# Minibinder design against a bacterial methyltransferase

The target is the putative S-adenosylmethionine-dependent methyltransferase MSMEI_2290.

Target sequence: MANPYMLDTETRALESGGTSTGPAYLMAVRALNDYGKTGGLLVDVGCGKGKLWSHVSGMFSDYIGADVIRYDGYPDSLKFVKVDLDTGGVQLPSDHADTVASLETIEHLENPRSFVRELVRLAKPGGVVLVTTPNQQSVISLLCLHLRGHYRFFKEGPGHYPAHITALLELDLRRIAQECGLVDVKIYYSNLIQIPRTVRRLPGIFRGRLFSDNIAVIGRKPAPA

Starting binder: HFSYAELYAALLLMLRIVNAEADKNLAGTSSEERRKKIRDDGDELKQALIREYEEVVRRRAAQ

Co-folded model of the target and the binder:
């Protein structure tokens, strides 16, 4: 059998169903607007069904979704490229996109540093890289850690383990971004807290490391002097 | 291996964190409607933390 990590990656993608939460999309929009660098080509790595485009289509002139599989329901009108299962490489040239975004994907991967290096490869010099993932430092997640021995979003069950295998804290995201060569790095938090065991969500006055369900890191690929 | 007392202390710390953030937001807000929203959202978050604690206590009692 081929490398079980490669099969596990595709299996994890299928188990996730290819969707991201609404708060992560809204956080991404806010981060892109505040960072102040939009326009041109957006490449969406881990694009799922392409839902990010519906939130950002007014900010960019073109879109390419990239994923290990092309999900049913991915719009025919949107461009798509496949991520190579053997290498993890997106089948696009280096220095190609004005913005590279990956929402709620890195937590499914065994090597987050290799993943972010690939995102940086795809970005043009001066381009933007945005990554989002669940926040493990919220009061709910910290209490879960103490009470049950796992982070909130890493318990066993649908949409969690075994789909979620890589927990990243704010410090981890800053370090990965810096190690991968990004500059002017900023952190954003989502405006929503989902109340455990319910469909109830608090739209957030409570935002930040201790409250939000999602965290984003955004940075810029340096341009030659 | 945490005792019930240690788990309760963790809960109390999380409740204090929520209260501190609510107080911070109230200090910056004069609208009574927005102030009520801040208090109600803080109360709901605290109730969620209490329910997580109660679930653990309930599960241990059923062992």
């Amino acid at each position: 059998m081929a490398n079980p990590y490669m099969l596990d990656t595709e299996t994890r993608a299928l188990e996730s169903g290819g969707t991201s939460t609404g708060p992560a999309y809204l956080m991404a929009v806010r981060a892109l607007n505040d960072y102040g660098k939009t326009g041109g080509l957006l490449v969406d790595v881990g694009c799922g069904k392409g839902k990010l485009w519906s939130h950002v289509s007014g900010m960019f002139s073109d879109y390419i979704g990239a994923d290990v599989i092309r999900y049913d329901g991915y719009p025919d009108s949107l461009k798509f490229v496949k991520v190579d299962l053997d290498t993890g490489g997106v089948q696009l040239p280096s220095d190609h996109a004005d913005t590279v975004a990956s929402l709620e994907t890195i937590e499914h991967l065994e090597n987050p540093r290799s993943f972010v290096r690939e995102l940086v490869r795809l970005a043009k010099p001066g381009g933007v890289v945005l990554v989002t993932t669940p926040n493990q430092q919220s009061v709910i997640s910290l209490l879960c850690l103490h009470l049950r021995g796992h982070y909130r979003f890493f318990k066993e069950g649908p949409g969690h383990y075994p789909a979620h295998i890589t927990a990243l804290l704010e410090l981890d995201l800053r370090r990965i971004a810096q190690e991968c060569g990004l500059v002017d790095v900023k952190i954003y938090y989502s405006n929503l807290i989902q109340i455990p065991r319910t469909v109830r969500r608090l739209p957030g006055i409570f935002r930040g490391r201790l409250f939000s369900d999602n965290i984003a890191v955004i940075g810029r690929k340096p341009a030659p002097a | 291996h945490f005792s019930y007392a240690e788990l309760y202390a963790a809960l109390l710390l999380m409740l204090r964190i929520v209260n501190a953030e609510a107080d911070k937001n109230l200090a910056g807000t004069s609208s009574e409607e927005r102030r009520k929203k801040i208090r109600d959202d803080g109360d709901e978050l605290k109730q969620a933390l209490i329910r997580e604690y109660e679930e653990v206590v309930r599960r241990r009692a059923a062992q």

All structures and binding effects here are model predictions, and experiments might show otherwise.

## 1. Leu11Phe

Leu11Phe, in the binder's first helix, underperforms the starting design in silico. The mutation replaces a branched side chain with a larger aromatic ring. Neither design can be placed reliably on the target, so contacts cannot explain the loss. The starting design remains the incumbent.

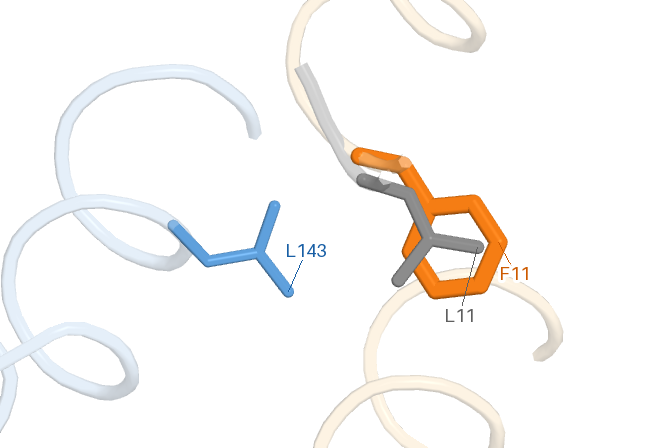
Binder mutation Leu11Phe beside target Leu143, with the old side chain gray, the new one orange and the target residue blue. In every panel, a dashed line is a polar contact in that particular model; only those that persist from model to model count as bonds in the text.

## 2. Phe2Leu and Met14Ile

Phe2Leu, in the N-terminal loop, and Met14Ile, in helix 1, are together disfavored by the calculation. Beta-branched isoleucine generally suits a helix less well than methionine, but the binding geometry is still uncertain and neither mutation is tested alone.

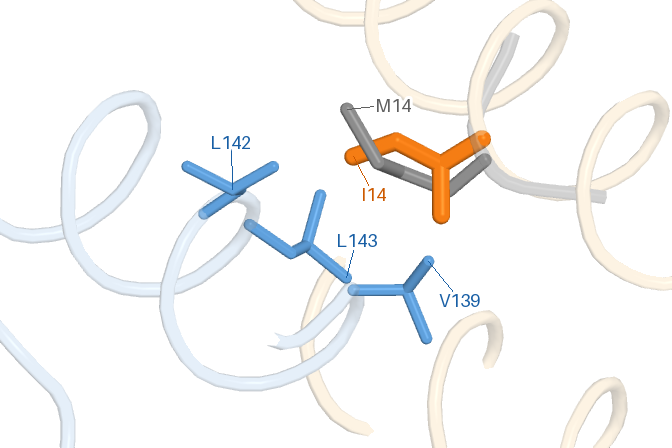
Met14Ile with target Val139, Leu142 and Leu143.

## 3. Ile38Met

The calculation disfavors Ile38Met, in helix 2. The side chain stays hydrophobic while becoming longer and more flexible. With no dependable complex before or after, the cause is unclear.

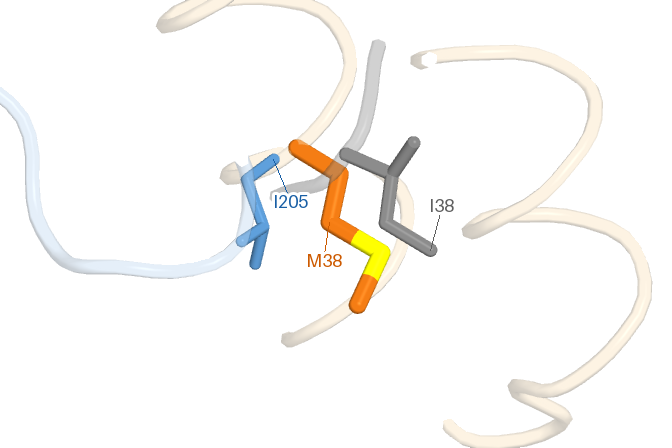
Ile38Met beside target Ile205.

## 4. Ile17Tyr

The candidate carrying Ile17Tyr in helix 1 underperforms in silico, leaving the incumbent unchanged. A bulky ring with a polar hydroxyl may fit poorly in place of isoleucine, though there are no reliable contacts to confirm this.

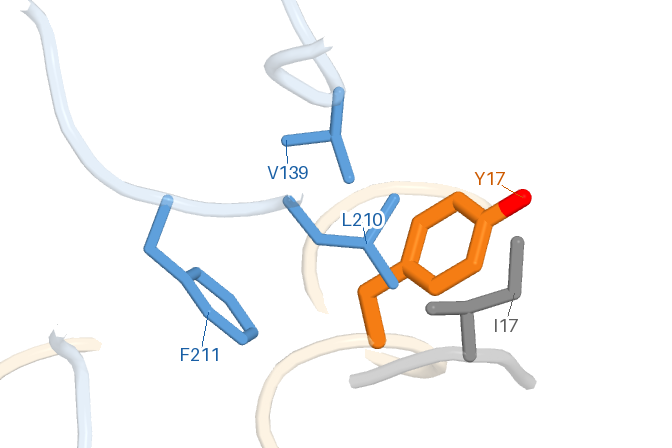
Ile17Tyr with target Val139, Leu210 and Phe211.

## 5. Leu7Ala

Leu7Ala, in helix 1, outperforms the incumbent in silico. The binder now takes up a well-defined position, with Ala7 just grazing target His146 and Leu147. Since alanine adds so little contact, the likely benefit is the removal of bulk that kept the binder from settling against this target helix. This candidate becomes the incumbent.

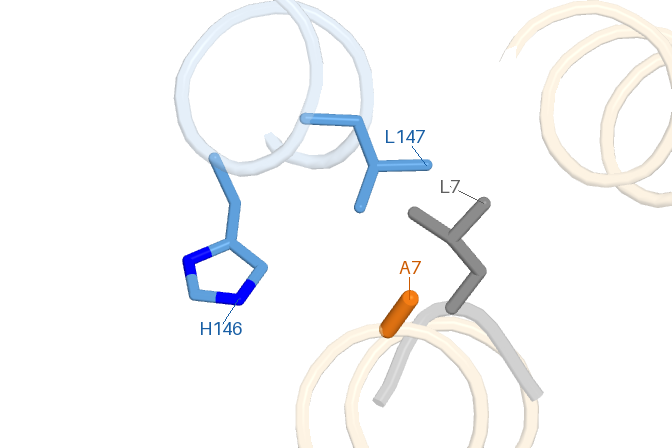
Leu7Ala beside target His146 and Leu147.

## 6. Arg34Tyr

Arg34Tyr, in helix 2, is strongly disfavored by the calculation. The binder's arginine only brushes target Pro203, yet with tyrosine the complex is no longer predicted reliably. So slight a contact does not explain so large a loss.

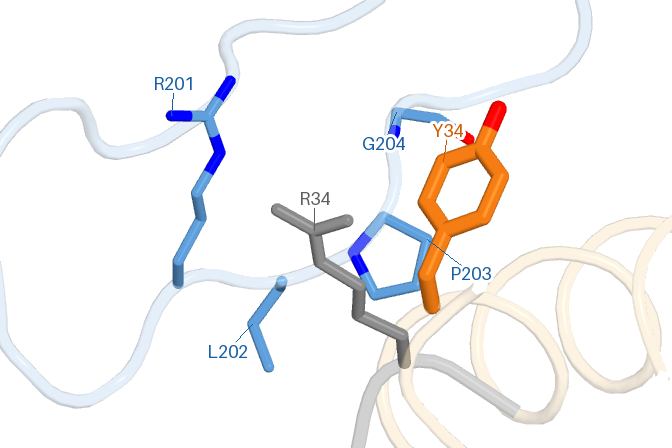
Arg34Tyr, laid onto the incumbent's pose, with target Arg201, Leu202, Pro203 and Gly204.

## 7. Leu45Val

With Leu45Val in helix 2, the candidate roughly ties the incumbent in silico. Leucine rests against target Val139, Ile140 and Phe211, whereas the shorter valine meets Ile140 and Leu192. Elsewhere, binder Arg34 and Lys37 gain packing against target Ile205, and Lys37 forms a hydrogen bond to the backbone of target Pro203. Binder Ala10, Met14 and Val18 lose their contacts with target His146, Leu142 and Phe206, respectively. The gains and losses appear to cancel, and Leu45 is retained.

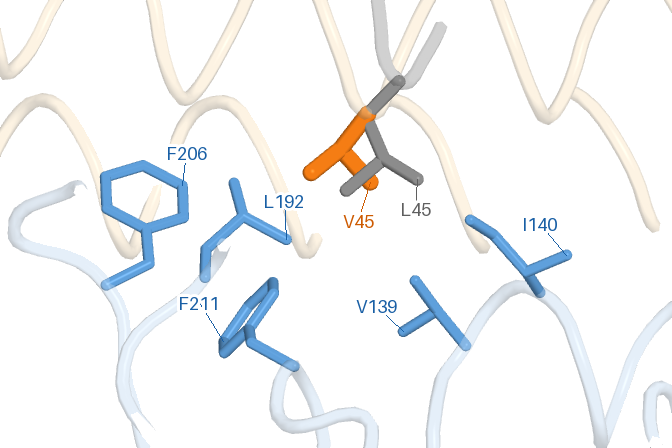
Leu45Val with target Val139, Ile140, Leu192, Phe206 and Phe211.

## 8. Leu45Phe

Leu45Phe, at the same position, underperforms in silico. Leucine's contacts with target Val139, Ile140 and Phe211 give way to an uncertain placement. Since valine is tolerated, this hydrophobic site probably accepts a smaller side chain more readily than a large, rigid ring.

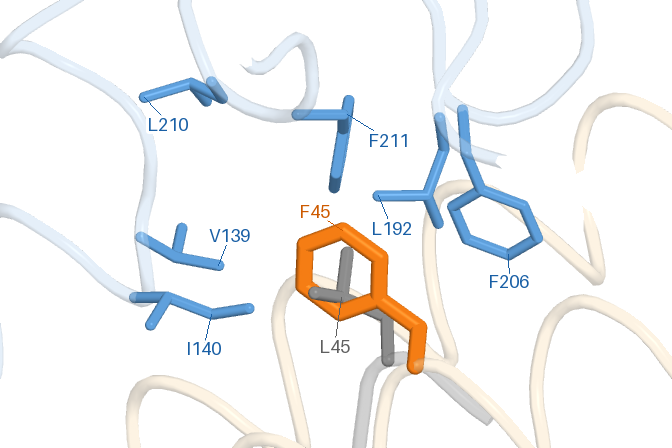
Leu45Phe among target residues including Val139, Ile140 and Phe211.

## 9. Glu33Gln and Lys37Phe

Glu33Gln and Lys37Phe, both in helix 2, underperform by a wide margin in silico. In the incumbent, Glu33 has no consistent partner on the target, while Lys37 lies against target Leu202. The candidate has no dependable binding geometry. A stiff ring may follow this target loop less well than flexible lysine, but two charges also disappear, and the effects cannot be separated.

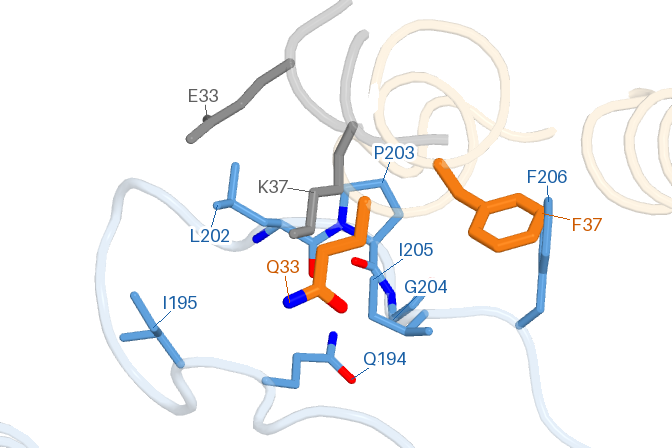
Lys37Phe and Glu33Gln, laid onto the incumbent's pose, with target residues including Leu202, Pro203 and Ile205.

## 10. Val56Glu

The calculation strongly disfavors Val56Glu, late in helix 2. Valine sits against target Leu147 and Arg148, whereas glutamate leaves the binder without a clear placement. An acid near arginine might seem attractive, but the cost of putting charge beside leucine plausibly outweighs that attraction.

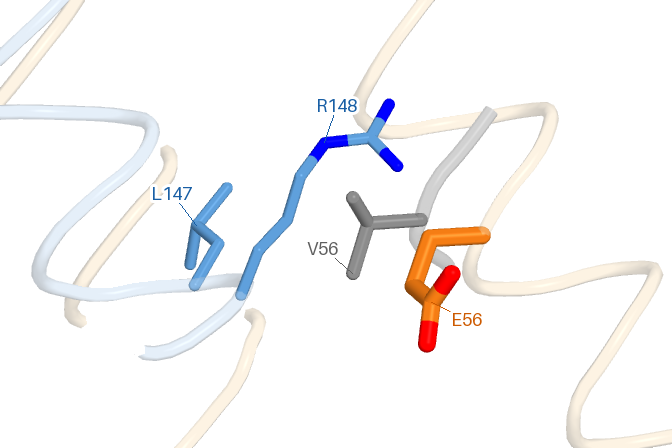
Val56Glu, laid onto the incumbent's pose, with target Leu147 and Arg148.

## 11. Lys36Glu and Arg59Glu

Two charge reversals in helix 2, Lys36Glu and Arg59Glu, are heavily disfavored by the calculation. Binder Lys36 makes no lasting target contact, and Arg59 lies near the like charge of target Arg148. Relieving that repulsion might be expected to help, yet the modelled complex becomes unreliable. The contacts do not account for this, and neither mutation can be blamed alone.

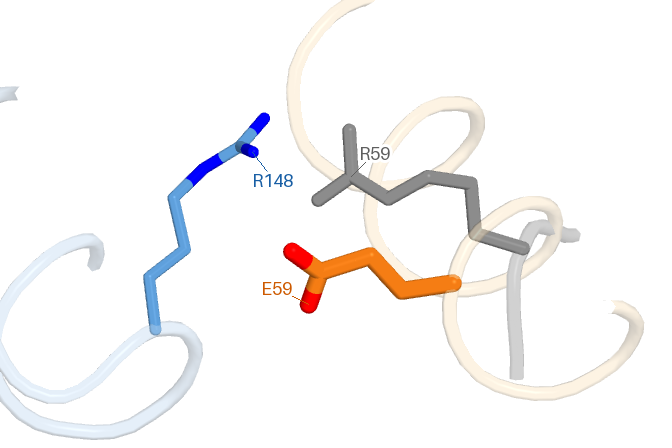
Arg59Glu, laid onto the incumbent's pose, beside target Arg148.

## 12. Ala7Val and Leu11Val

Combining Ala7Val and Leu11Val in helix 1 gives a candidate that greatly underperforms in silico. In the incumbent, Ala7 lightly touches target His146 and Leu147, and Leu11 grazes target Leu143. With two valines, no trustworthy placement remains. The result is consistent with limited room at position 7, although the change at position 11, or valine's weaker preference for helices, could also be responsible.

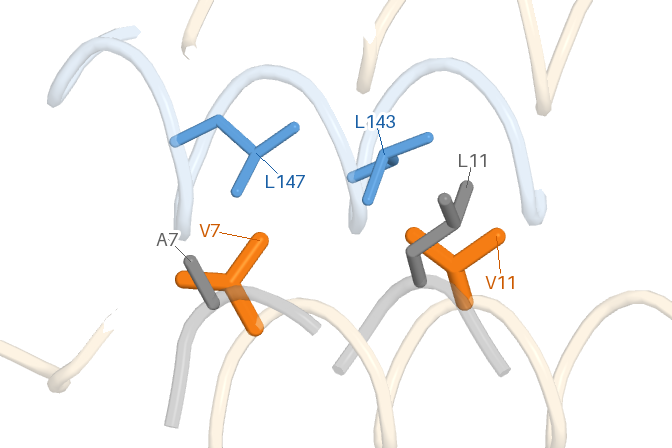
Ala7Val and Leu11Val with target Leu143 and Leu147.

## 13. Glu6Gln

Glu6Gln, in helix 1, is strongly favored by the calculation. Glutamate makes only glancing contact with target His146, whereas Gln6 forms a backbone hydrogen bond to it. Binder Phe2 meanwhile loses its packing against target Leu147. Because the new bond uses the backbone, the side chain's role may be indirect: removing its charge could let this end of the helix seat more closely. The new incumbent carries Glu6Gln and Leu7Ala.

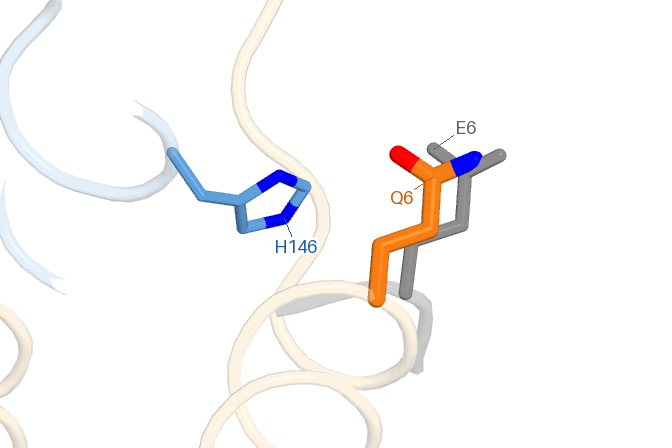
Glu6Gln beside target His146.

## 14. Glu52Asn

In silico, Glu52Asn in helix 2 underperforms the incumbent severely. The glutamate forms salt bridges with target Arg148 and Arg197 and rests against Pro196. Asparagine is shorter and neutral, and with it the binder's position becomes uncertain. Loss of the charge pairing is the likely cause.

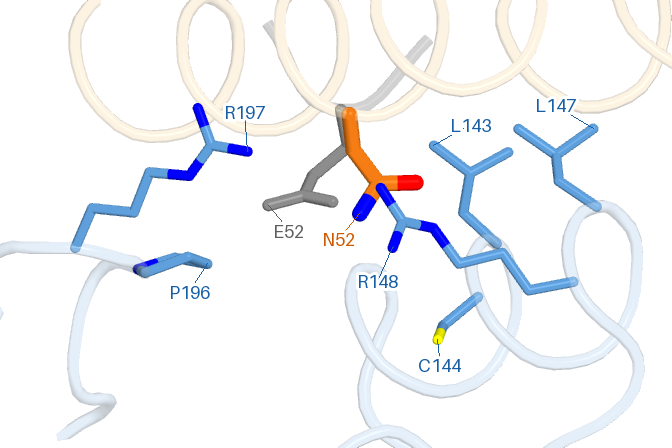
Glu52Asn with target residues including Arg148, Pro196 and Arg197.

## 15. Leu12Glu and Asn25Leu

Leu12Glu and Asn25Leu, both in helix 1, together outperform the incumbent in silico. Position 12 has no persistent target contact before or after. At position 25, asparagine touches target Ile205, while leucine reaches both Ile205 and Phe206. Better coverage of this hydrophobic loop is a plausible reason for the gain, though a contribution from Glu12 cannot be excluded. Both mutations are carried forward.

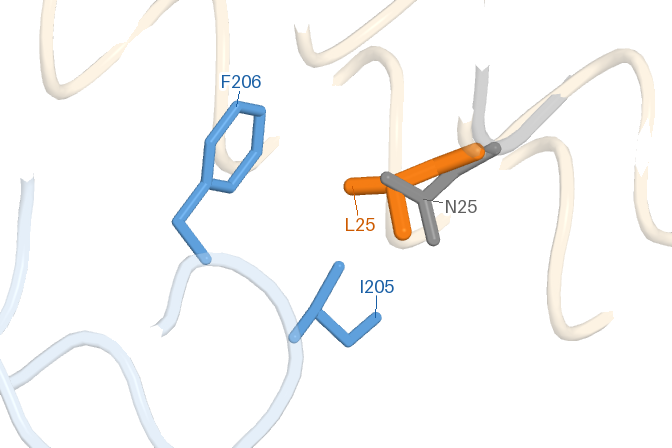
Asn25Leu with target Ile205 and Phe206.

## 16. Ala22Tyr and Leu49Tyr

Ala22Tyr in helix 1, paired with Leu49Tyr in helix 2, is sharply disfavored by the calculation. Binder Ala22 lies against target Phe206, and Leu49 against target Val139, Ile140 and Leu143. With the tyrosines, no reliable complex emerges. Either ring might crowd an already filled site or bury a hydroxyl without a partner.

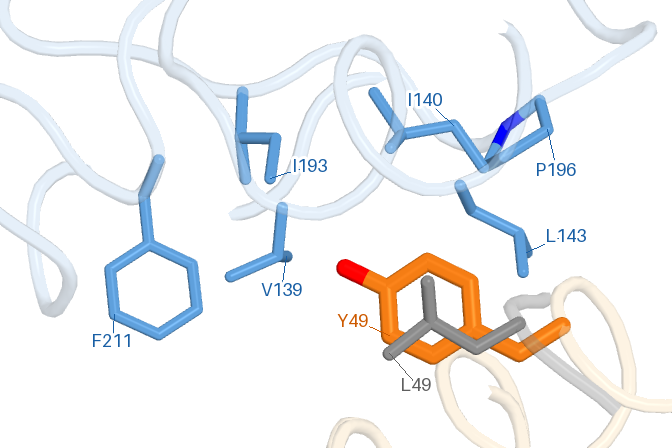
Leu49Tyr with target residues including Val139, Ile140 and Leu143.

## The best design

Candidate 15 is the best overall. It carries Glu6Gln, Leu7Ala, Leu12Glu and Asn25Leu, and far outperforms the starting design in silico.

Final binder: HFSYAQAYAALELMLRIVNAEADKLLAGTSSEERRKKIRDDGDELKQALIREYEEVVRRRAAQ

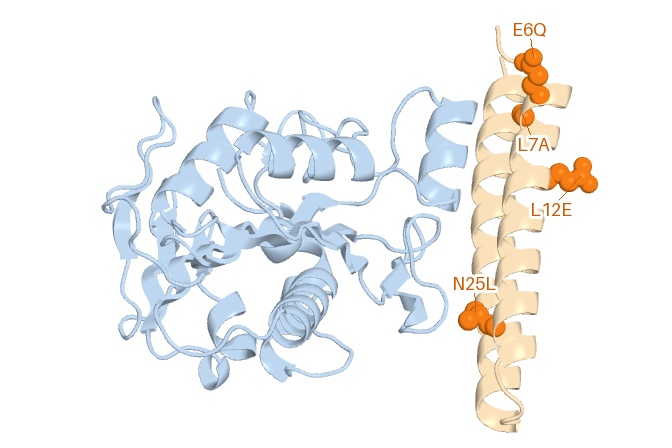
The final complex, with the target pale blue, the binder pale orange and the side chains that differ from the start as orange spheres.

## What the target wants from a binder

The predictions favor a core of medium-sized hydrophobic side chains. Binder Met14, Ile17, Leu45 and Leu49 together cover target Val139, Ile140, Leu142 and Leu143 and the loop residues Leu210 and Phe211. Binder Ala22, Leu25 and Ile38 extend this nonpolar surface over target Ile205 and Phe206, where binder Glu21, Lys37 and Asp41 also pack.

Near target His146, the calculation prefers a small alanine at binder position 7 and neutral glutamine at position 6. It favors glutamate at position 52, paired with target Arg148 and Arg197. Binder Glu44 makes a further modelled salt bridge to target Arg200, though no candidate tests it. Binder Tyr53 and Val56 cover target Leu147.

The predictions argue against leucine at binder position 7, aromatic rings at 11, 17, 34 and 45, and an acid at 56. Tyrosines at 22 and 49, and charge reversals at 36 and 59, are also disfavored, but that evidence comes only from paired mutations.